The target is a polymerase nucleotidyl transferase domain-containing protein from Candidatus Uhrbacteria.

Target sequence: MTRALLEQVRNLQIPLGSYVLFGSAPMGVRGMREIKGVDIVVIPEVFEDFKKKPDWVFEIKPNGSECLRQGSLEMFHGWWPGEWDVAKLIAEADLLEGLPFVRLEEVKRWKQMRNSDKDKVDLQLIASYQGL

Starting nanobody (VHH), numbered sequentially rather than by an antibody scheme: QVQLVETGGGLVQAGGSLRLSCAASGNTFGLRMMGWYRQAPGKQRELVAAIFIGGIAAYADSVQGRFTISRDNAKNAVYLQMNSLTPEDTAVYFCNANTGPRNADSVADFYWGQGTQVTVSS

Structure prediction before any mutation:
């Protein structure tokens, strides 16, 4: 699941420096759990380009966020909750197998702010991973 | 390659208990995380419990306090003790494991068992 999803992202051929993978993908690539989808955070120009593509469905999430969806891939031009500097997230990304991932500390901070039931489980997994 | 084989599934009445076992074989050097996922009919597969090689465990909220994960590193086996079962626990239970990334630039590989059915009747 995780590896197959990452290959779908790679096949999009988004230029390096214009996107970063957020959400749970930074946890999955480190072996904390499998992931069901990939959250792609992009610069505004990339978001507008993909919005024109017929295979990408525009939707507004319940929290008001703009999203483009293709199957298990979701694309955003911002992040929430909290304030997130997309350019900084991209610049500081961890490159793994040529793909850029948000640093684990930023994923941890995000989950602490959101603190859903699923985020509480993920925080346990992150803590267990860091105790290695 | 790592092969995972689950045992211990079956039919049990509500309030009952089951113990699932999963044995890893093949190229098992470096297994770091072992765990259990479940999939009920019409639902997505969800994490139930995970345990890292150091023995620290994580649990889904829905099973906290009722299920206990443990591992035997010498046998490369993981166990799930399931107590106070309810019909909502009915699912196929899958063993999962990974070796972690081989180096700082790589991505973890995950391995799956074929699953064992757990059915909890009222």
């Amino acid at each position: 699941m995780t590896r197959a999803l990452l290959e779908q992202v790679r096949n999009l051929q988004i230029p390096l420096g214009s996107y970063v993978l957020f959400g749970s993908a930074p946890m999955g690539v480190r072996g904390m759990r499998e992931i069901k989808g990939v959250d792609i955070v992009v610069i505004p120009e990339v978001f507008e380009d993909f919005k024109k593509k017929p295979d990408w469905v525009f939707e507004i999430k319940p929290n008001g966020s703009e999203c483009l969806r293709q199957g298990s891939l979701e694309m955003f031009h911002g992040w929430w909750p909290g304030e997130w500097d997309v350019a900084k997230l991209i610049a500081e990304a961890d490159l793994l197998e040529g793909l850029p991932f948000v640093r684990l500390e930023e994923v941890k901070r995000w989950k602490q702010m959101r603190n859903s039931d699923k985020d509480k489980v993920d925080l346990q997994l992150i803590a267990s991973y860091q105790g290695l | 390659q790592v092969q995972l084989v689950e045992t211990g599934g079956g039919l049990v009445q509500a309030g009952g208990s089951l113990r699932l076992s999963c044995a890893a074989s093949g190229n098992t050097f470096g297994l770091r995380m072992m765990g259990w996922y479940r999939q009920a009919p019409g639902k997505q597969r969800e994490l139930v419990a995970a345990i890292f090689i150091g023995g620290i465990a994580a649990y889904a909220d829905s099973v906290q306090g009722r299920f206990t994960i443990s591992r035997d590193n010498a046998k490369n086996a993981v166990y799930l003790q399931m107590n106070s079962l309810t019909p909502e626990d009915t699912a196929v239970y899958f063993c999962n494991a990974n070796t972690g990334p081989r180096n700082a630039d790589s991505v973890a590989d995950f391995y799956w068992g074929q699953g064992t059915q757990v059915t909890v009747s009222s």

All structures and binding outcomes described here were predicted by computation, not measured.

## Variant 1: R32I, G54N, D105G and F110Y

Four changes were spread across the binder's three CDR loops. R32 in CDR1 only grazed target Y129, and G54 in CDR2 had no consistent contact. In CDR3, D105 formed a backbone-to-backbone hydrogen bond with target E97, while F110 lay against the target loop residues G31, R33 and E34.

The variant ranked better than the starting design and became the baseline. Y110 kept the contacts of phenylalanine, added packing against target T2 and G28, and made hydrogen bonds to the backbone of target G28, G31, M32 and R33. Tyrosine suits such a site because it offers both a flat ring and a hydroxyl for exposed peptide groups. N54 reached target L132, I32 only brushed target R30, and G105 preserved the bond to E97 while removing a negative charge near that glutamate. Y110 had the richest new contacts, but no single change could be credited.

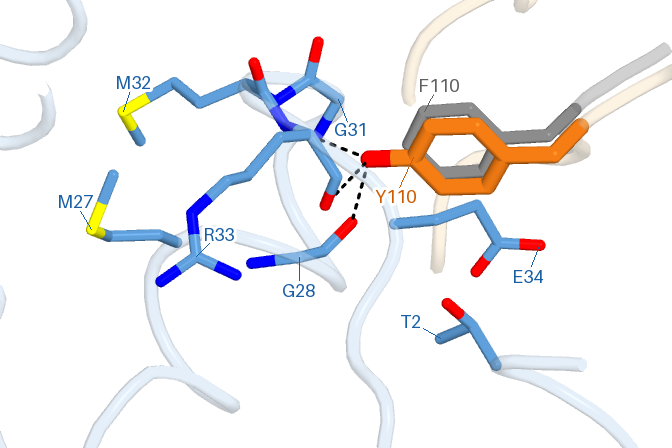
F110Y is shown with target T2, G28 and G31 to E34, with the old side chain in gray, the new one in orange and target residues in blue. The close-ups each come from a single predicted structure, whose polar contacts are dashed; the text follows the consensus of the predictions, so the two can differ.

## Variant 2: F52P, P101A, S106D and V107S

F52 in CDR2 rested on target L125, S128, Y129 and L132, at the end of the target's last helix. In CDR3, P101 touched target R30 and S106 touched target E97. V107 packed against target L6, V29 and E97, and its backbone bonded to R3 and E97.

This combination ranked far worse than the baseline, and no reliable binding pose emerged. It removed nonpolar surface from two separate contact patches and put an aspartate where serine had met a glutamate. Lost packing and charge repulsion were both plausible causes, but their shares could not be separated.

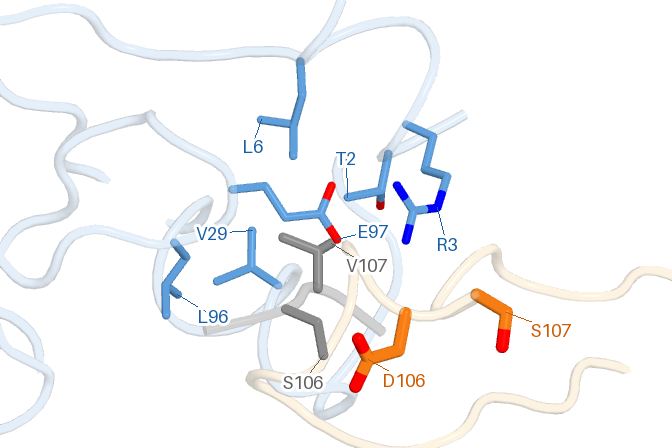
V107S and S106D are overlaid on the baseline pose, near target R3, L6, V29 and E97.

## Variant 3: N98G

N98, at the start of CDR3, lay against target G31 and formed a hydrogen bond to its backbone. Replacing it with glycine was expected to reduce affinity sharply, and the model could not place the variant with confidence.

Glycine has no side chain with which to reach the target. The short amide of asparagine probably mattered for its fit against this loop, although added flexibility at the base of CDR3 may also have contributed.

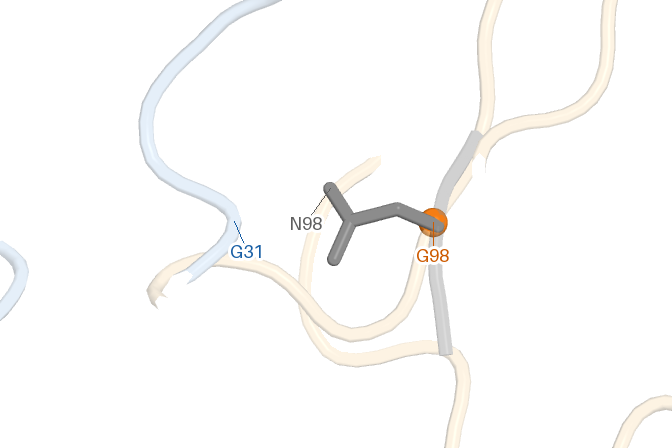
N98G is overlaid on the baseline pose beside target G31.

## Variant 4: V107P and A108G

These neighbors in CDR3 both used their main chain to hold the target. V107 bonded to target R3 and E97 while packing against L6, V29 and E97, and A108 paired its backbone with that of target V29.

The variant ranked much lower, with no dependable pose. Proline lacks a backbone NH and restricts the chain's shape, whereas glycine loosens it. Either could have disturbed a segment that relied on well-aligned backbone hydrogen bonds.

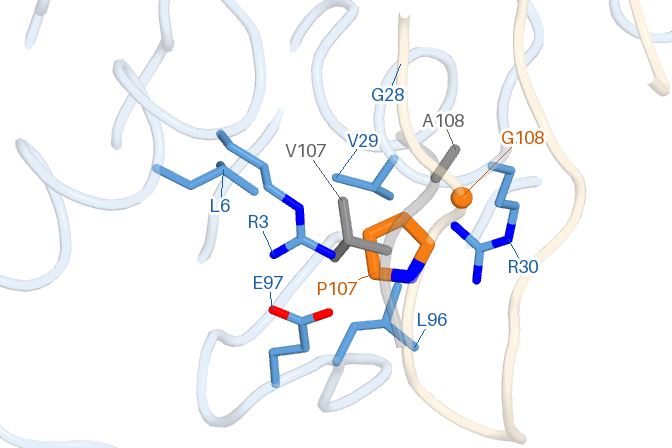
V107P and A108G are overlaid on the baseline pose, with target R3, L6, V29, R30 and E97.

## Variant 5: A50H

A50, at the start of CDR2, made only glancing contact with target L125. With histidine in its place, the design ranked far worse and its pose became uncertain.

A residue with little contact does not necessarily have room around it. The likely explanation was that a bulky, polar ring did not fit where a methyl group had sat, and so crowded the target or neighboring binder side chains.

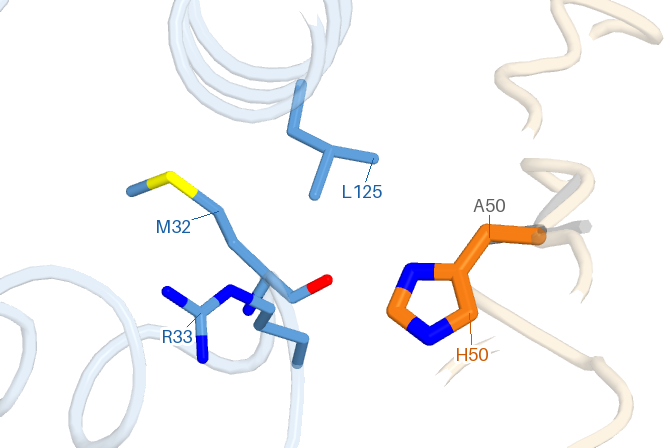
A50H is shown with target M32, R33 and L125.

## Variant 6: N98K

Lysine replaced binder N98, which touched target G31 and bonded to its backbone. A large loss of affinity was predicted.

The nanobody adopted a different pose, in which K98 bonded to the backbone of target A91 and A93. These bonds belonged to another arrangement and did not add to the original interface. Since both glycine and lysine ranked far below asparagine, the site appeared to need a polar side chain of the right length.

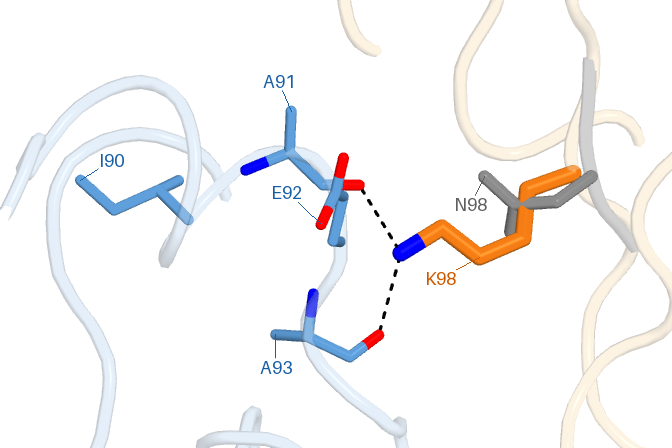
N98K is shown near target A91 and A93, with the earlier binder overlaid on the variant's pose.

## Variant 7: F52Y and Y110I

Both changes involved aromatic residues of the binder. F52 covered target L125, S128, Y129 and L132. Y110 packed against target T2, G28, G31, R33 and E34 and made hydrogen bonds to the backbone in that region.

The pair ranked far below the baseline and yielded no trustworthy pose. Isoleucine could supply neither the ring nor the hydroxyl of Y110, while tyrosine at 52 brought a polar group to a largely nonpolar patch. Either could have accounted for the loss.

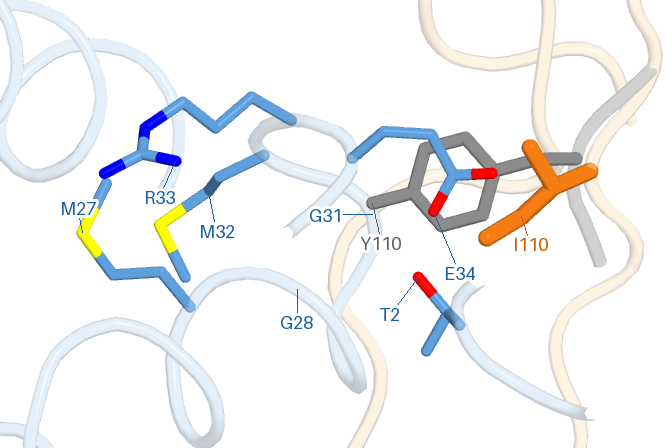
Y110I is overlaid on the baseline pose, with target T2, G28 and G31 to E34.

## Variant 8: G105Y

Binder G105 met the target only through a backbone hydrogen bond to E97. Tyrosine here ranked about the same, so glycine was retained.

Y105 made the same bond and gained no other contact. Aspartate, glycine and tyrosine had now all supported this interaction, which suggested that the position contributed mainly through its backbone.

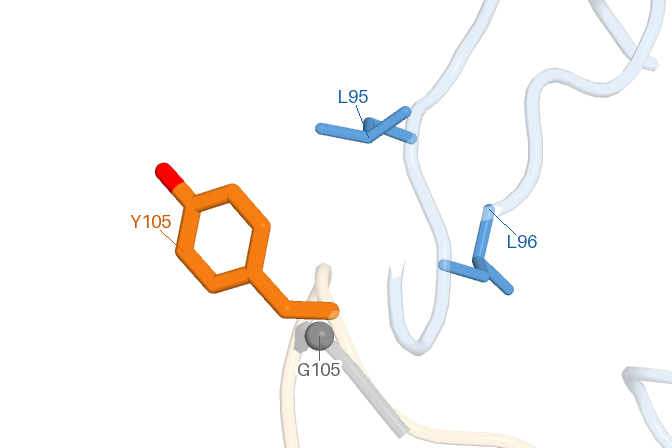
G105Y is shown beside target L95 and L96.

## Variant 9: I56K

I56 in CDR2 leaned on target S128. The change to lysine was expected to enhance affinity greatly, and this variant became the baseline.

K56 still packed against S128, and the new contacts came from its neighbors in the binder. I53 reached target L132, and N54 formed hydrogen bonds to the backbone of target S128 and G131. Lysine may have let CDR2 settle more closely over the end of the helix. Its charge could also have suited the partial negative charge at a helix's C-terminal end, although no salt bridge was seen for it.

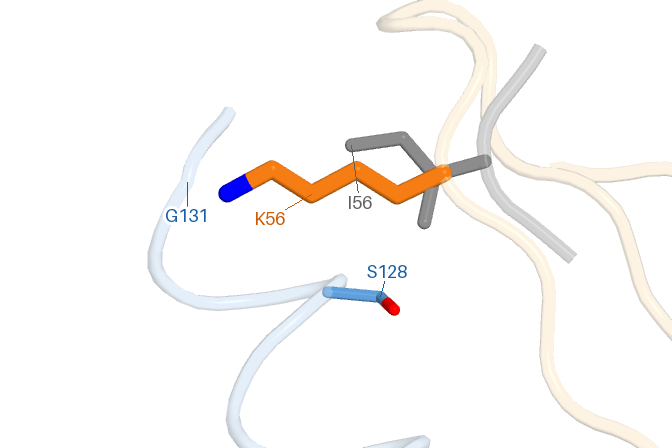
I56K is shown with target S128 and G131.

## Variant 10: V107I

In this baseline, binder V107 packed against target R3, L6, V29 and E97, with backbone bonds to R3 and E97. Lengthening it to isoleucine left the ranking essentially unchanged, and the baseline stayed as it was.

I107 kept both bonds and exchanged contact with L6 for contact with target L96. Elsewhere, binder F52 gained target M32, but binder R45 lost its salt bridge to target E34 and its backbone bond to K36, and binder I53 lost L132. Either branched nonpolar residue seemed to fit, with gains and losses roughly balancing.

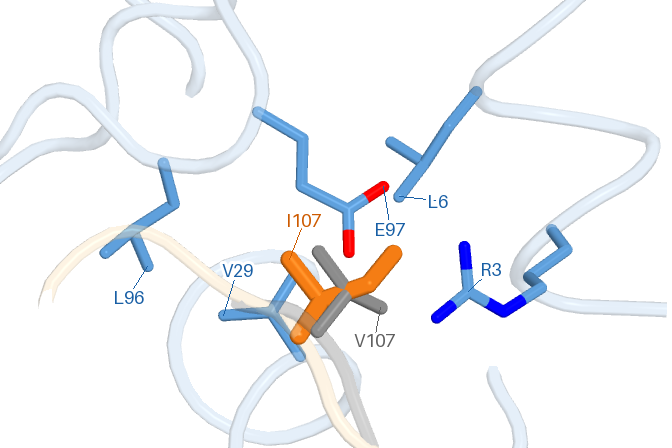
V107I is shown among target R3, L6, V29, L96 and E97.

## Variant 11: F52P and Y59F

These CDR2 residues both faced the target's last helix. F52 packed against L125, S128, Y129 and L132, and the backbone of Y59 bonded to Q124.

The variant ranked much worse. P52 retained only S128 and L132, and F59 lost the hydrogen bond, merely skimming target V121 and Q124. Binder K56 gained a backbone bond to S128, but binder Y37 and R45 lost packing and a salt bridge with target E34, and I53 lost L132. Proline was probably too small to cover the helix as phenylalanine had, though Y59F may have shared the blame.

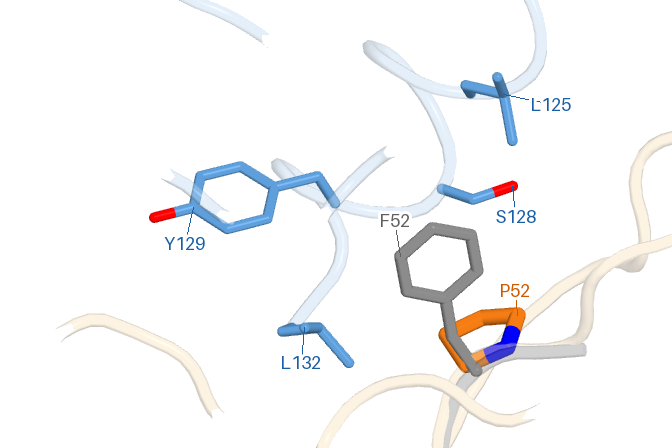
F52P is shown against target L125, S128, Y129 and L132.

## Variant 12: M33F and G105A

Binder M33 in CDR1 made slight contact with target G31, and binder G105 held its backbone bond to target E97. Together, the changes were expected to reduce affinity substantially.

A105 kept that bond. F33 packed against target M32, but binder I32 lost target Y129 and L132, and binder I53 also lost L132. Because position 105 had already accepted tyrosine, M33F was the likelier cause. Its rigid ring may have pushed the adjacent loops away from the helix end.

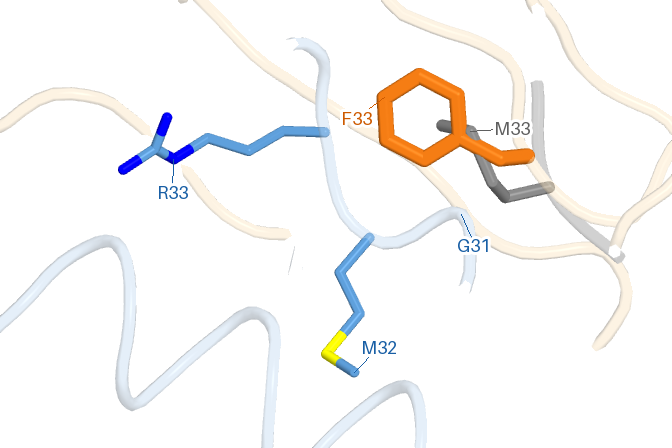
M33F is shown with target G31, M32 and R33.

## Variant 13: L31I and V107I

Binder L31 in CDR1 had no persistent contact with the target. Binder V107 packed against target R3, L6, V29 and E97 and bonded through its backbone to R3 and E97.

This variant ranked higher and became the baseline. I31 still made no consistent contact, while I107 kept the backbone bonds and all the packing except that with L6. V107I alone had made little difference, which pointed to L31I or to the combination. The contacts did not explain the gain.

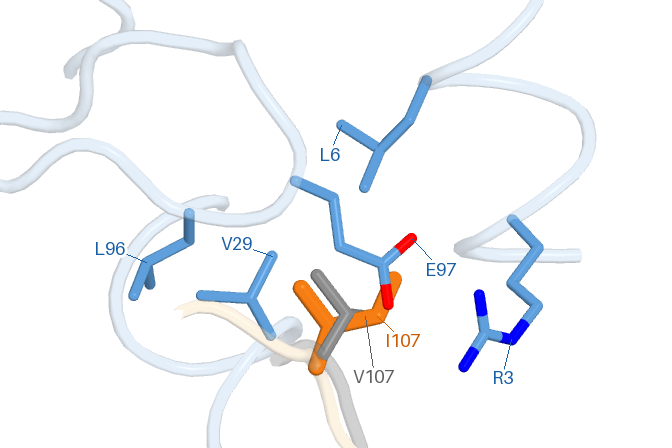
V107I is shown with target R3, L6, V29, L96 and E97.

## Variant 14: N54D and A58Y

In CDR2, N54 bonded to the backbone of target S128 and G131 and touched L132. A58 sat against target Q124 and L125.

The result ranked far lower than the baseline. D54 still touched L132 but lost both hydrogen bonds, consistent with aspartate being unable to donate them to backbone carbonyls. Y58 added packing against S128 and hydrogen bonds to S128 and the backbone of Q124. Binder M33 also gained target M32, yet binder R45 lost its salt bridge to E34, L47 lost L125 and I53 lost L132. The larger ring may have won local contacts at the expense of the overall fit, but the two changes were not tested separately.

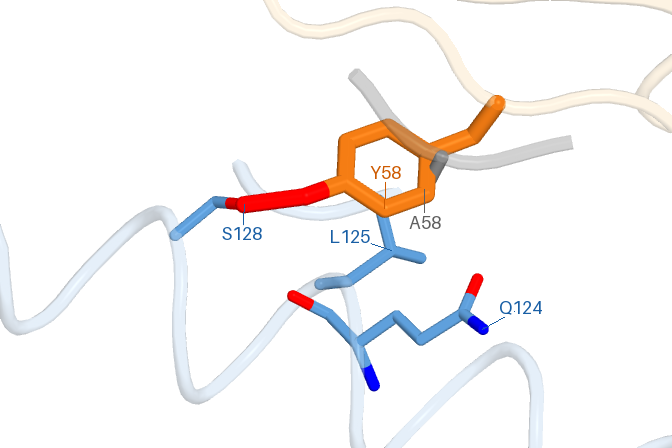
A58Y is shown beside target Q124, L125 and S128.

## Variant 15: F52Y, K56N, A108I and Y110R

In CDR2, F52 covered target L125, S128, Y129 and L132, and K56 touched S128. In CDR3, A108 paired with the backbone of target V29 and touched R30. Y110 bonded to the backbone of target G28 and R33 and packed against G28, G31, R33 and E34.

Affinity was predicted to fall steeply, and no convincing pose was found. The variant gave up the favorable lysine at 56, added a hydroxyl at 52 and bulk at 108, and exchanged the ring at 110 for a positive charge near target R33. Any of these could have contributed.

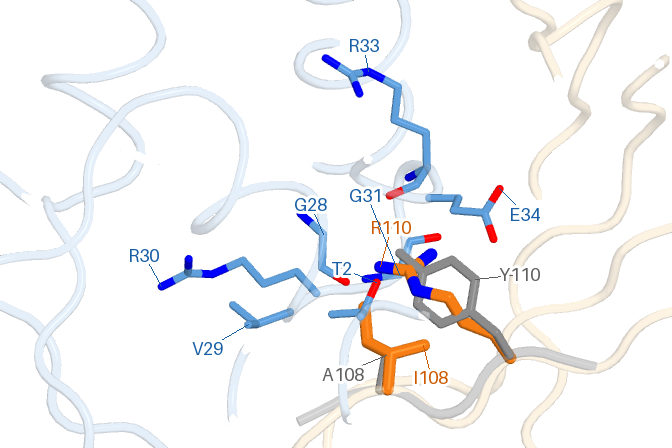
Y110R and A108I are overlaid on the baseline pose, with target G28, V29, R30, G31, R33 and E34.

## The final design and what the target favors

Variant 13 was the best design overall. It carried L31I, R32I, G54N, I56K, D105G, V107I and F110Y, ranked far better than the start, and had a confidently predicted interface.

Final sequence: QVQLVETGGGLVQAGGSLRLSCAASGNTFGIIMMGWYRQAPGKQRELVAAIFINGKAAYADSVQGRFTISRDNAKNAVYLQMNSLTPEDTAVYFCNANTGPRNAGSIADYYWGQGTQVTVSS

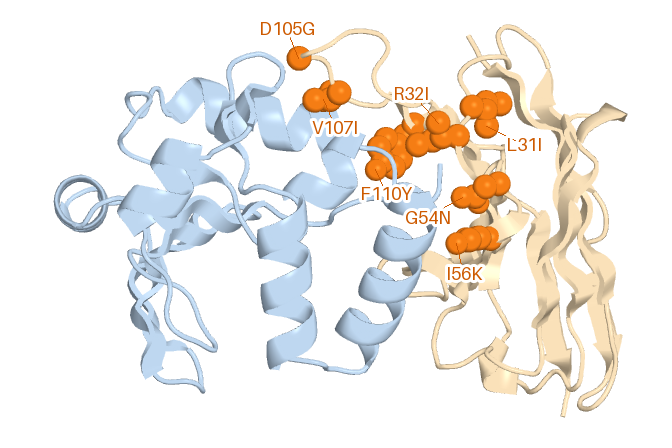
The final complex is shown with the target in pale blue, the binder in pale orange and the side chains that differ from the start as orange spheres.

Along the target's G28 to E34 segment, the predictions favored side chains able to meet exposed backbone: asparagine at binder position 98 and tyrosine at 110. Nearby, they favored valine or isoleucine at 107 and alanine at 108, preserving backbone bonds to target R3, V29 and E97. Position 105 tolerated very different side chains. Binder D109 and R45 formed salt bridges with target R3 and E34, and Y37 and W112 also packed against E34, though none of these four was varied.

On the target's last helix, the predictions favored phenylalanine at binder position 52, supported by nonpolar I32, L47 and I53. They also favored a hydrogen-bond donor such as asparagine at 54 and lysine at 56, the only single change to bring a large gain.

The clearest changes to avoid were glycine or lysine at 98 and histidine at 50. Evidence from combined changes also argued against aromatic bulk at 33 or 58, a negative charge at 54 or 106, proline at 107, and replacing F52 or Y110. Extra contacts at one residue were not enough when the surrounding interface lost its fit.